Fitting a minibinder to the sheet of a Hymenobacter DUF1801 protein

An exposed beta sheet poses a mixed chemical problem: its aromatic rings offer surface to cover, while its charged and polar groups need partners if they lose their water. The target here, a DUF1801 domain-containing protein from Hymenobacter, presented such a surface, bordered by loops, to a minibinder of 75 residues. All structures and binding outcomes below were computed, and none was measured.

Target sequence: MPKSDTLSQQIQQELRQQLQAVGSLSDSCQEIVTEQLTACLPLLLSLQPTRVSGWQDKLYHGAHLIIDFRNDCQLTVAEYCPAKDAAPDAADTRIFIHRRGTLQSYLACHHTKLEAALQRTLPTLAAGLAAMS

Starting binder sequence: MRKFKIDAVLPYKYEEGGKEREQYSVAVKFDDAEDPDDFSFATIYLDNDKPEIESPGDSISEEELKEIYKQVFNN

Modelled complex:
């Protein structure tokens, strides 16, 4: 696996690629999501991620950043283009934690709250990393 | 059949018994949900010849699962 500085760069690069590739996310949304996730990188890196990848949900116009950890734990941050008639603060961001095929946590928030939402999910991720089986 | 909206489709990969397993986790909001945070979940397994969908609980009917599958794959 790459060293943590390299993995930090890979996470940021993957996020930007996925956000840009959706094509319908505003520049403001993309910048805010990137800033919010970057602020969480020291905490995420302290949990020793092993792989980063991305995925585009073309059906629902979503950018997915996927960060794998040991013990088959996975964190997904997904950013969706808001519906045309959505409220200004409608939840357009999803945070998922899986372990060994089982969903451990699901949060929905507005993209301006991504940093706080990630901080709220970290105990669930840490518990999965520590789980014996 | 209840009306629903798919709230998220998330890919998930993991290793089990030396094989890579692949699935989608599908978050669904049904029209009978009483709470804004009340989501239902389906899993679509992608590592078989034909993708299969199931609900790990019993809250989603077979008819509803077929429609969820259809909406995820027929875009």
């Amino acid at each position: 696996m790459p060293k943590s500085d390299t993995l930090s760069q890979q996470i940021q690069q993957e996020l930007r690629q996925q956000l840009q590739a959706v094509g319908s996310l505003s520049d403001s949304c993309q910048e805010i999501v990137t800033e919010q996730l970057t602020a969480c990188l020291p905490l995420l890196l302290s949990l020793q991620p092993t792989r980063v990848s991305g995925w585009q949900d073309k059906l629902y116009h979503g950018a997915h950043l996927i960060i794998d950890f040991r013990n088959d734990c996975q964190l997904t941050v997904a950013e969706y283009c808001p519906a045309k008639d959505a409220a200004p603060d409608a939840a357009d961001t999803r945070i998922f934690i899986h372990r060994r095929g089982t969903l451990q946590s699901y949060l929905a928030c507005h993209h301006t709250k991504l940093e706080a939402a990630l901080q709220r999910t970290l105990p669930t991720l840490a518990a999965g990393l520590a789980a014996m089986s | 059949m209840r009306k629903f909206k798919i709230d998220a489709v998330l890919p998930y990969k993991y290793e089990e018994g030396g094989k890579e397993r692949e699935q989608y986790s599908v978050a669904v909001k049904f029209d009978d949900a009483e709470d804004p945070d009340d989501f239902s979940f389906a899993t679509i397994y992608l590592d078989n010849d034909k993708p299969e969908i199931e609900s790990p609980g019993d809250s989603i009917s077979e008819e509803e699962l077929k429609e969820i599958y259809k909406q995820v794959f027929n875009n």

The starting binder met the target mainly through its first strand, with support from its second and third strands and its loops. Each design was compared with the parent sequence, meaning the best binder up to that point. Edits always refer to binder positions.

The first design combined I6W and Y24N. In the binder's first strand, I6 rested against target Y60, while Y24 in the second strand had no lasting contact. The pair was likely a setback. No reliable complex emerged, so the parent sequence was kept. Tryptophan may have been too bulky, or asparagine may have weakened the strand.

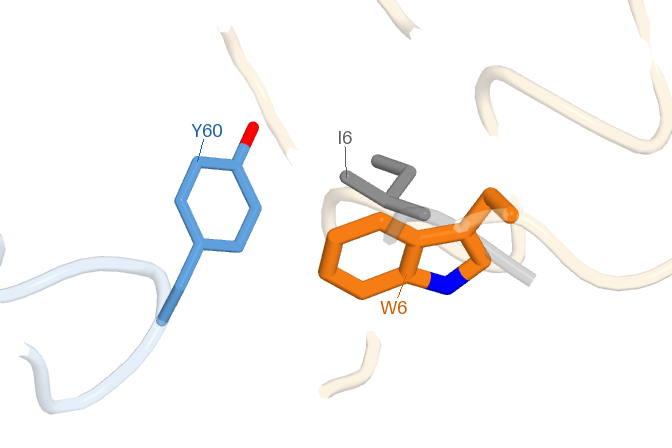
I6W beside target Y60, with the old side chain in gray, the new one in orange and the target in blue. Here and below, any dashes link polar atoms that lie close in one sampled model; the text follows the consensus of the predictions, so the two can differ.

Next came D7Y, replacing a first-strand aspartate that formed a salt bridge with target R94 and a hydrogen bond with target Y106. The variant was predicted to be a worse binder than the parent sequence, and its placement was uncertain. A large, neutral tyrosine probably could not replace a compact carboxylate that served both partners.

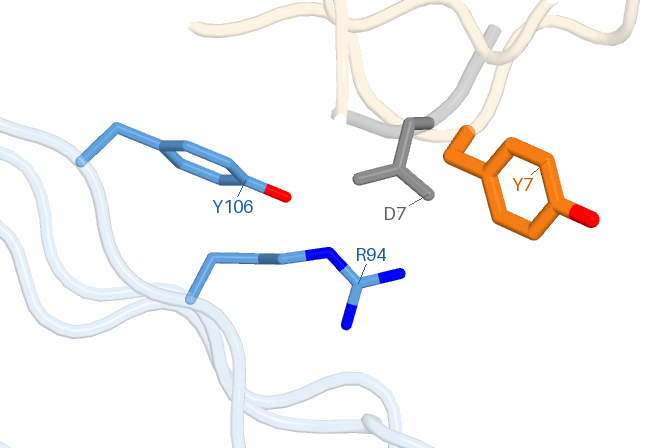
D7Y with target R94 and Y106.

E15N removed a negative charge farther along the first strand, where the glutamate only grazed target D72. With this edit, the target was expected to find the binder an essentially unchanged partner. Asparagine grazed the same residue, suggesting that any repulsion between the two acids had cost little. The edit was not kept.

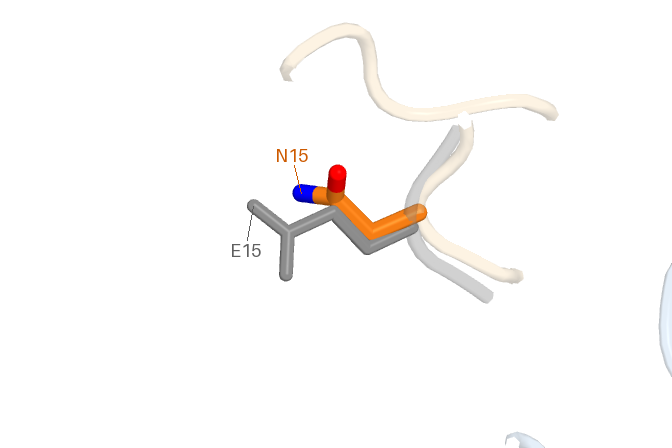
E15N, with no target residue near enough to be drawn.

E15R reversed the charge of that same glutamate on the fringe of target D72. Modelled in the complex, the variant seemed no different as a binder, and the parent sequence stayed. The arginine lay near target R51, whose positive charge may have offset any benefit, though the side chain here may simply have mattered little.

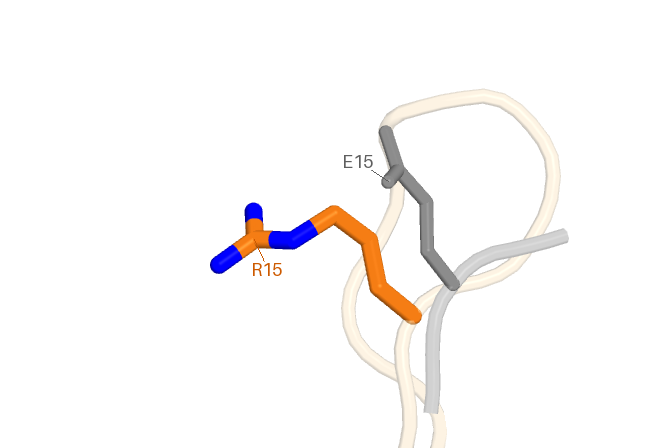
E15R, with no target residue within drawing range.

Y12W and F39M changed two aromatic residues. The binder's first-strand Y12 hydrogen-bonded to the backbone of target D72, R100 and G101 and lay against target Q74, H98 and G101. Its loop residue F39 leaned on target Y106. Given both edits, the binder was predicted to bind worse, and it had no well-defined position. Losing the tyrosine hydroxyl was a plausible cause, but so was losing the ring at position 39.

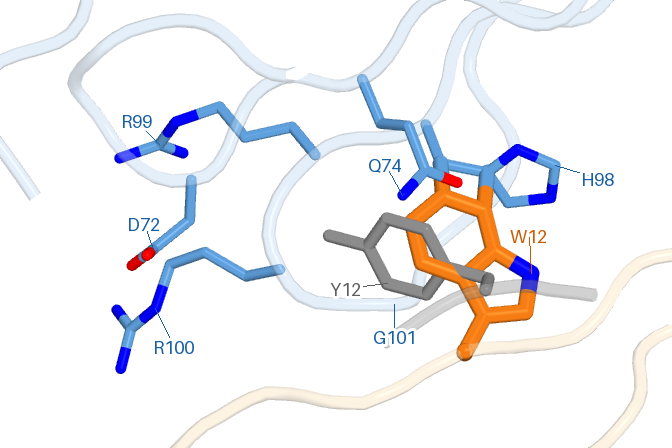
Y12W among target D72, Q74, H98, R99, R100 and G101.

Another design brought together A8L, V9M and F41E. In the first strand, A8 touched target F96 and Y106, and V9 touched target Y60. In the third, F41 covered target L103 and Y106. The combination was a predicted step backward and gave no trustworthy complex. Leucine may have crowded the target's rings, and glutamate would have suited a nonpolar patch poorly, but the effects could not be separated.

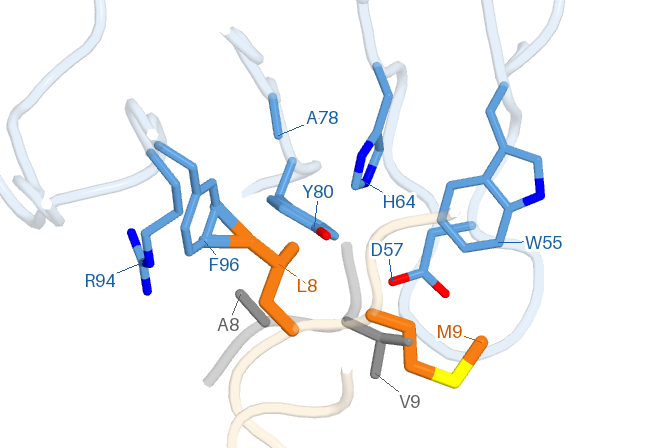
A8L and V9M with target W55, D57, H64, A78, Y80, R94 and F96.

L10P, F39S and Q71M followed. The binder's first-strand L10 sat against target H64, T76 and F96, its F39 against target Y106, and its helical Q71 just within reach of target L59 and Y60. This variant was computed to be a poorer binder than the parent sequence, with no dependable binding arrangement. Proline lacks a backbone NH and tends to disrupt strands, making it a natural suspect, although serine also removed an aromatic contact.

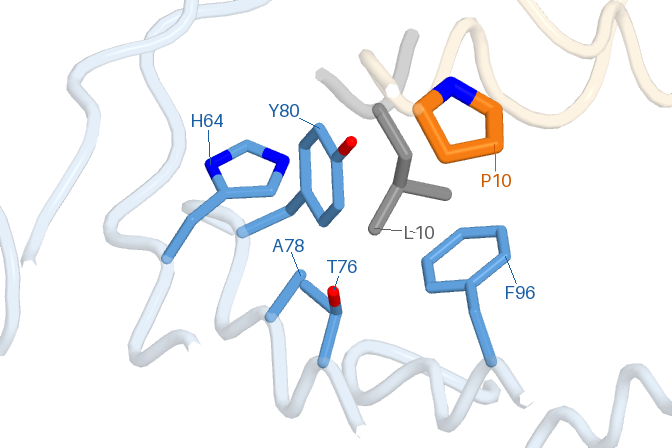
L10P with target H64, T76, A78, Y80 and F96.

Y24E put an acid in the second strand, in place of a tyrosine with no persistent target contact. The target was predicted to hold this partner about as tightly as before. Glutamate made no lasting contact either, which probably explained the indifference. The starting binder remained the parent sequence.

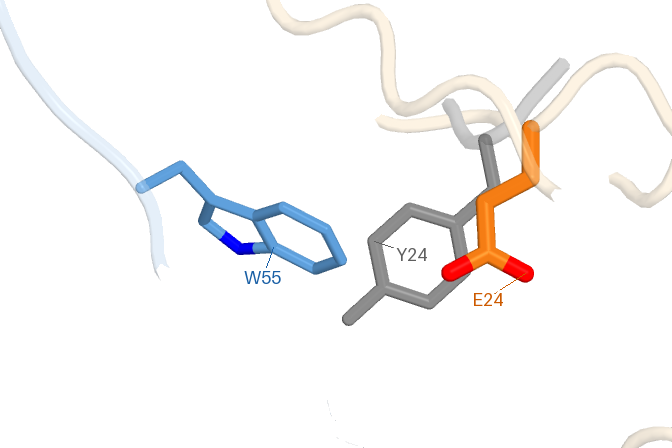
Y24E with target W55.

The next design carried A8G, P11R and F73M. In the first strand, A8 met target F96 and Y106, and P11 met target W55 and H64. In the binder's helix, F73 had no regular contact with the target. In the modelled complex, this variant appeared to be a far stronger binder. Its G8 only brushed target Y80, R94, F96 and Y106, its R11 lay against target W55, and its M73 stayed uninvolved. New hydrogen bonds involving the backbone joined binder D7 to target R94 and binder V9 to target Y80. Removing a methyl group and a proline may have let the strand settle into place, and arginine can lie favorably along a tryptophan ring. No edit was isolated, and all three passed into the new parent sequence.

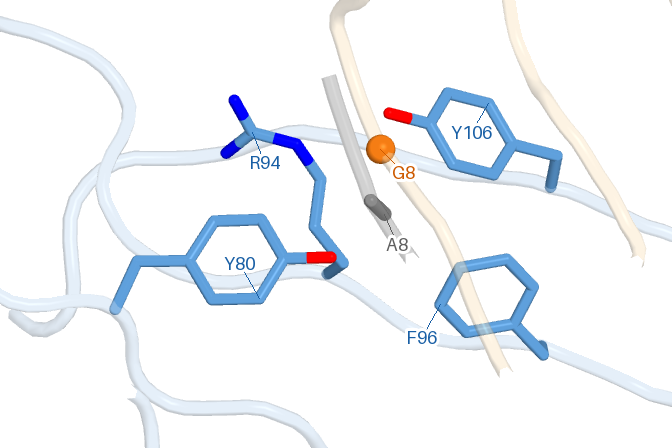
A8G with target Y80, R94, F96 and Y106.

On that background came D7L, F39Y and F41E. Binder D7 held target R94 by a salt bridge and a backbone hydrogen bond, and also bonded to target Y106. Both phenylalanines touched that tyrosine, with binder F41 reaching target L103 too. With these edits, the binder was expected to bind far worse, and it could not be placed reliably. The likely trouble was mismatched chemistry, with a hydrocarbon facing a charge and a charge facing hydrocarbon.

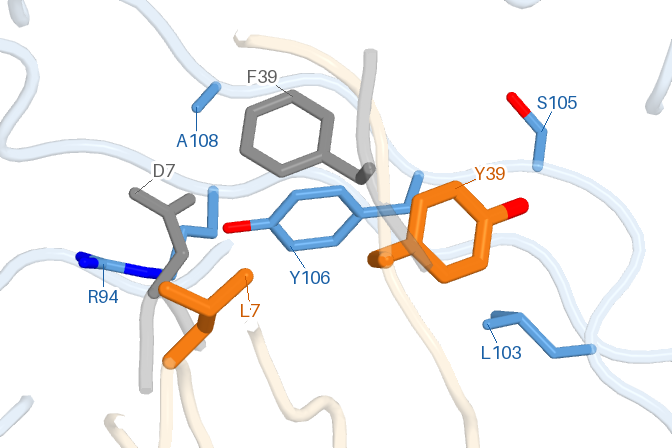
D7L and F39Y with target R94, L103, S105, Y106 and A108.

D7Y was then combined with Y24W and F39R. Besides the aspartate's bonds to target R94 and Y106, this involved a faint contact from binder Y24 to target L59 and the contact of binder F39 with target Y106. The set was likely a major setback, and no credible complex was predicted. Since D7Y had been unfavorable alone, the lost salt bridge probably contributed again.

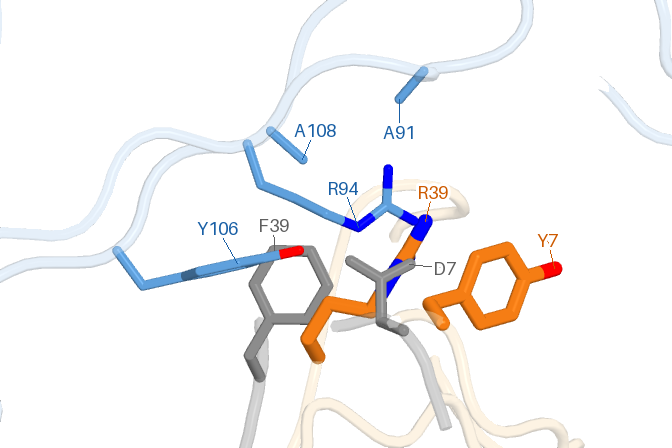
D7Y and F39R with target A91, R94, Y106 and A108.

L10A shortened the first-strand leucine that lay against target H64, T76 and F96. The variant was predicted to be a better binder than the parent sequence and replaced it. Of those partners, alanine kept only F96. Elsewhere, binder I6 regained its contact with target Y60, binder Y12 recovered its hydrogen bond to the backbone of target D72, and binder Y24 came to rest on target W55. Leucine may have propped the surfaces apart, so that a smaller residue allowed its neighbors to fit better.

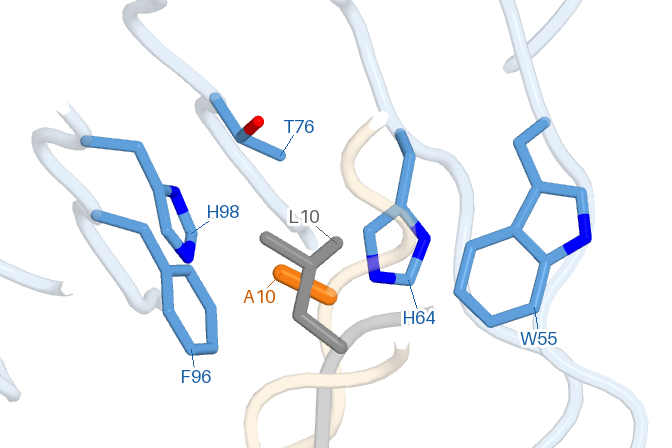
L10A with target W55, H64, T76, F96 and H98.

A10E and Q23M came next. The alanine touched target F96, while the binder's second-strand Q23 lay against target G101 and hydrogen-bonded to its backbone. The target was expected to find this variant a much looser partner, and the binding geometry was unresolved. Burying a carboxylate beside a phenylalanine ring seemed the likelier penalty, although methionine's share was unknown.

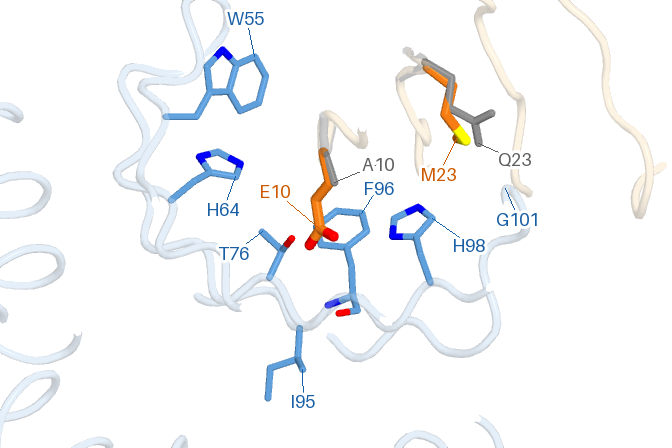
A10E and Q23M, laid onto the parent sequence's pose, with target W55, H64, T76, I95, F96, H98 and G101.

A27Q enlarged a second-strand alanine that sat against target Y106. As modelled, the variant seemed a far weaker binder, with no convincing position on the target. This edit stood alone, and the simplest inference was that a space suited to a methyl group could not take a long, polar side chain.

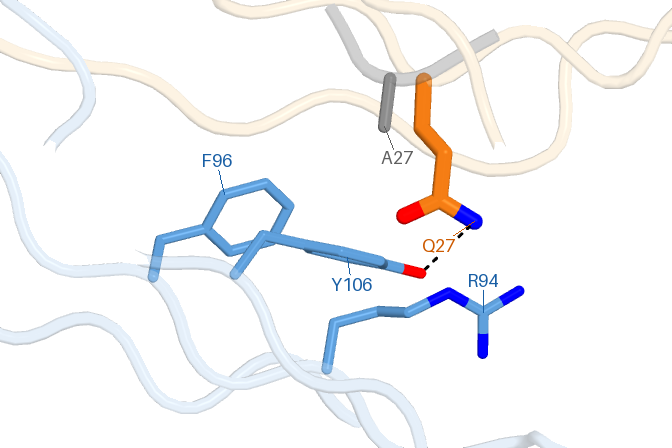
A27Q with target R94, F96 and Y106.

R11K exchanged the first-strand arginine lying on target W55 for another positive residue. Given this edit, the binder was predicted to bind about the same. Lysine rested on the same ring, suggesting that either long, positive side chain would serve. The parent sequence kept arginine.

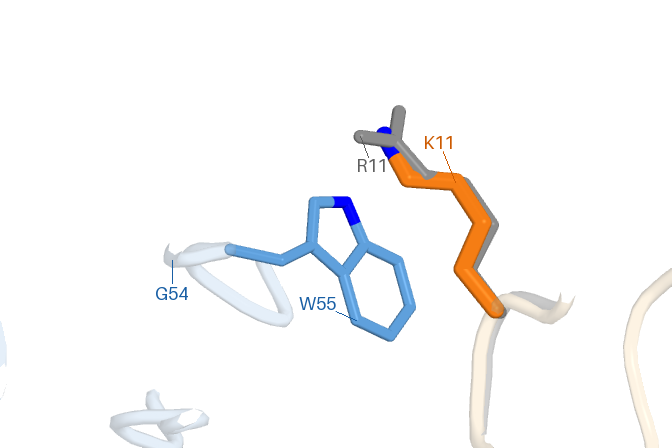
R11K with target G54 and W55.

Q23T replaced the second-strand glutamine that touched target G101 and bonded to its backbone. The edit was a predicted improvement and was carried forward. Threonine made no consistent target contact, so the contacts did not explain the gain. One possibility was that its branched side chain, which favors beta strands, steadied the binder itself.

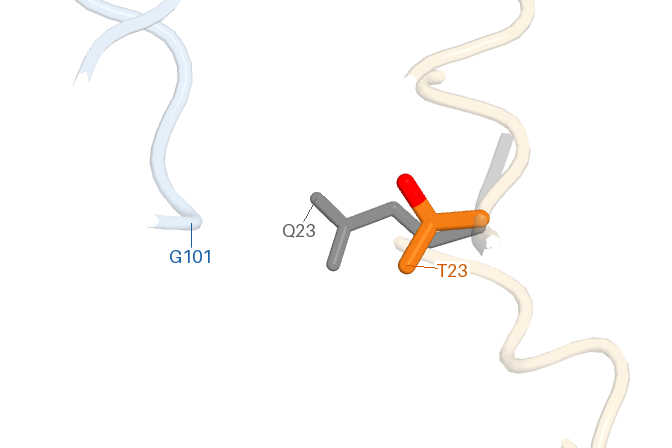
Q23T with target G101.

E15N was then paired with Y24Q. Binder E15 still only skimmed target D72, while binder Y24 lay on target W55. The variant was computed to be a better binder than the parent sequence, and both edits were kept. Binder N15 formed a backbone hydrogen bond with target D72, and binder Q24 stayed against target W55. Binder V9 gained contact with target D57, while binder I6 stopped packing against target Y60. A small shift of the first strand may have helped. E15N alone had made little difference on an earlier parent sequence and Y24Q was never tried alone, so neither could be given the credit.

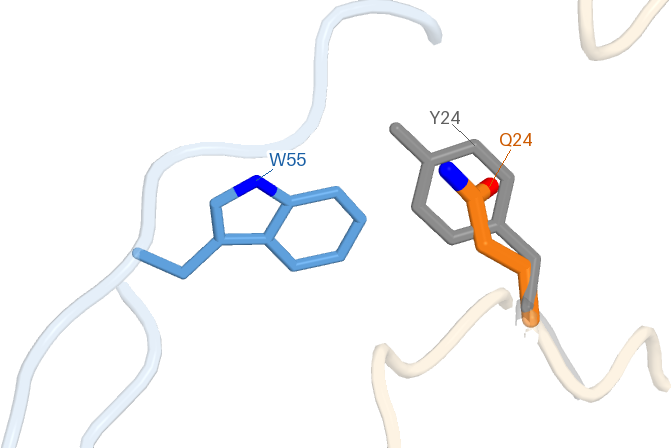
Y24Q with target W55.

That design was the best overall. It carried A8G, L10A, P11R, E15N, Q23T, Y24Q and F73M, and it was predicted to bind far better than the starting binder, through a confidently modelled interface.

Final binder sequence: MRKFKIDGVARYKYNEGGKERETQSVAVKFDDAEDPDDFSFATIYLDNDKPEIESPGDSISEEELKEIYKQVMNN

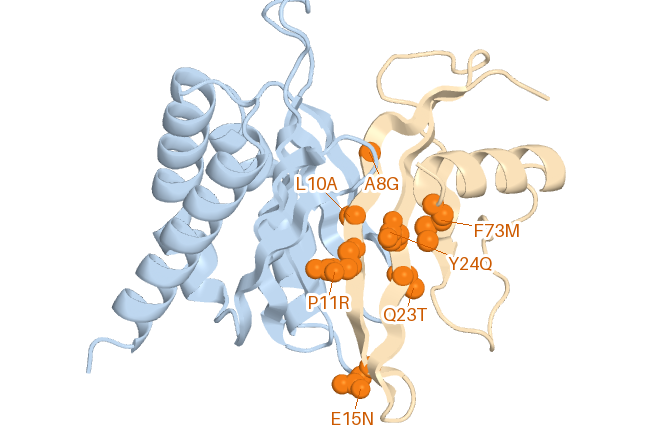
The whole final complex, with the target in pale blue, the binder in pale orange and the side chains that differ from the start as orange spheres.

Above all, the predictions favored a first strand lying close along the target, with backbone hydrogen bonds linking binder positions 6, 7, 9, 11 and 15 to target Y60, R94, Y80, Q74 and D72, respectively. The preferred strand had aspartate at 7 for target R94 and Y106, very small residues at 8 and 10 near target F96, and valine at 9 with arginine or lysine at 11 against target W55. Tyrosines at 12 and 14 covered the target's R100 and G101 loop, though position 14 was never varied.

Beyond that strand, the favored binder surrounded target Y106 with alanine at 27 and phenylalanines at 39 and 41, and retained a serine at 25 bonded to target H98. Threonine was preferred to glutamine at 23, and glutamine at 24 did well in company with asparagine at 15. The predictions argued most directly against replacing the aspartate at 7 with a bulky neutral residue or putting a long polar one at 27. From combined edits, they also cautioned against tryptophan at 6 or 12, bulk at 8, proline or an acid at 10, and giving up the rings at 39 and 41.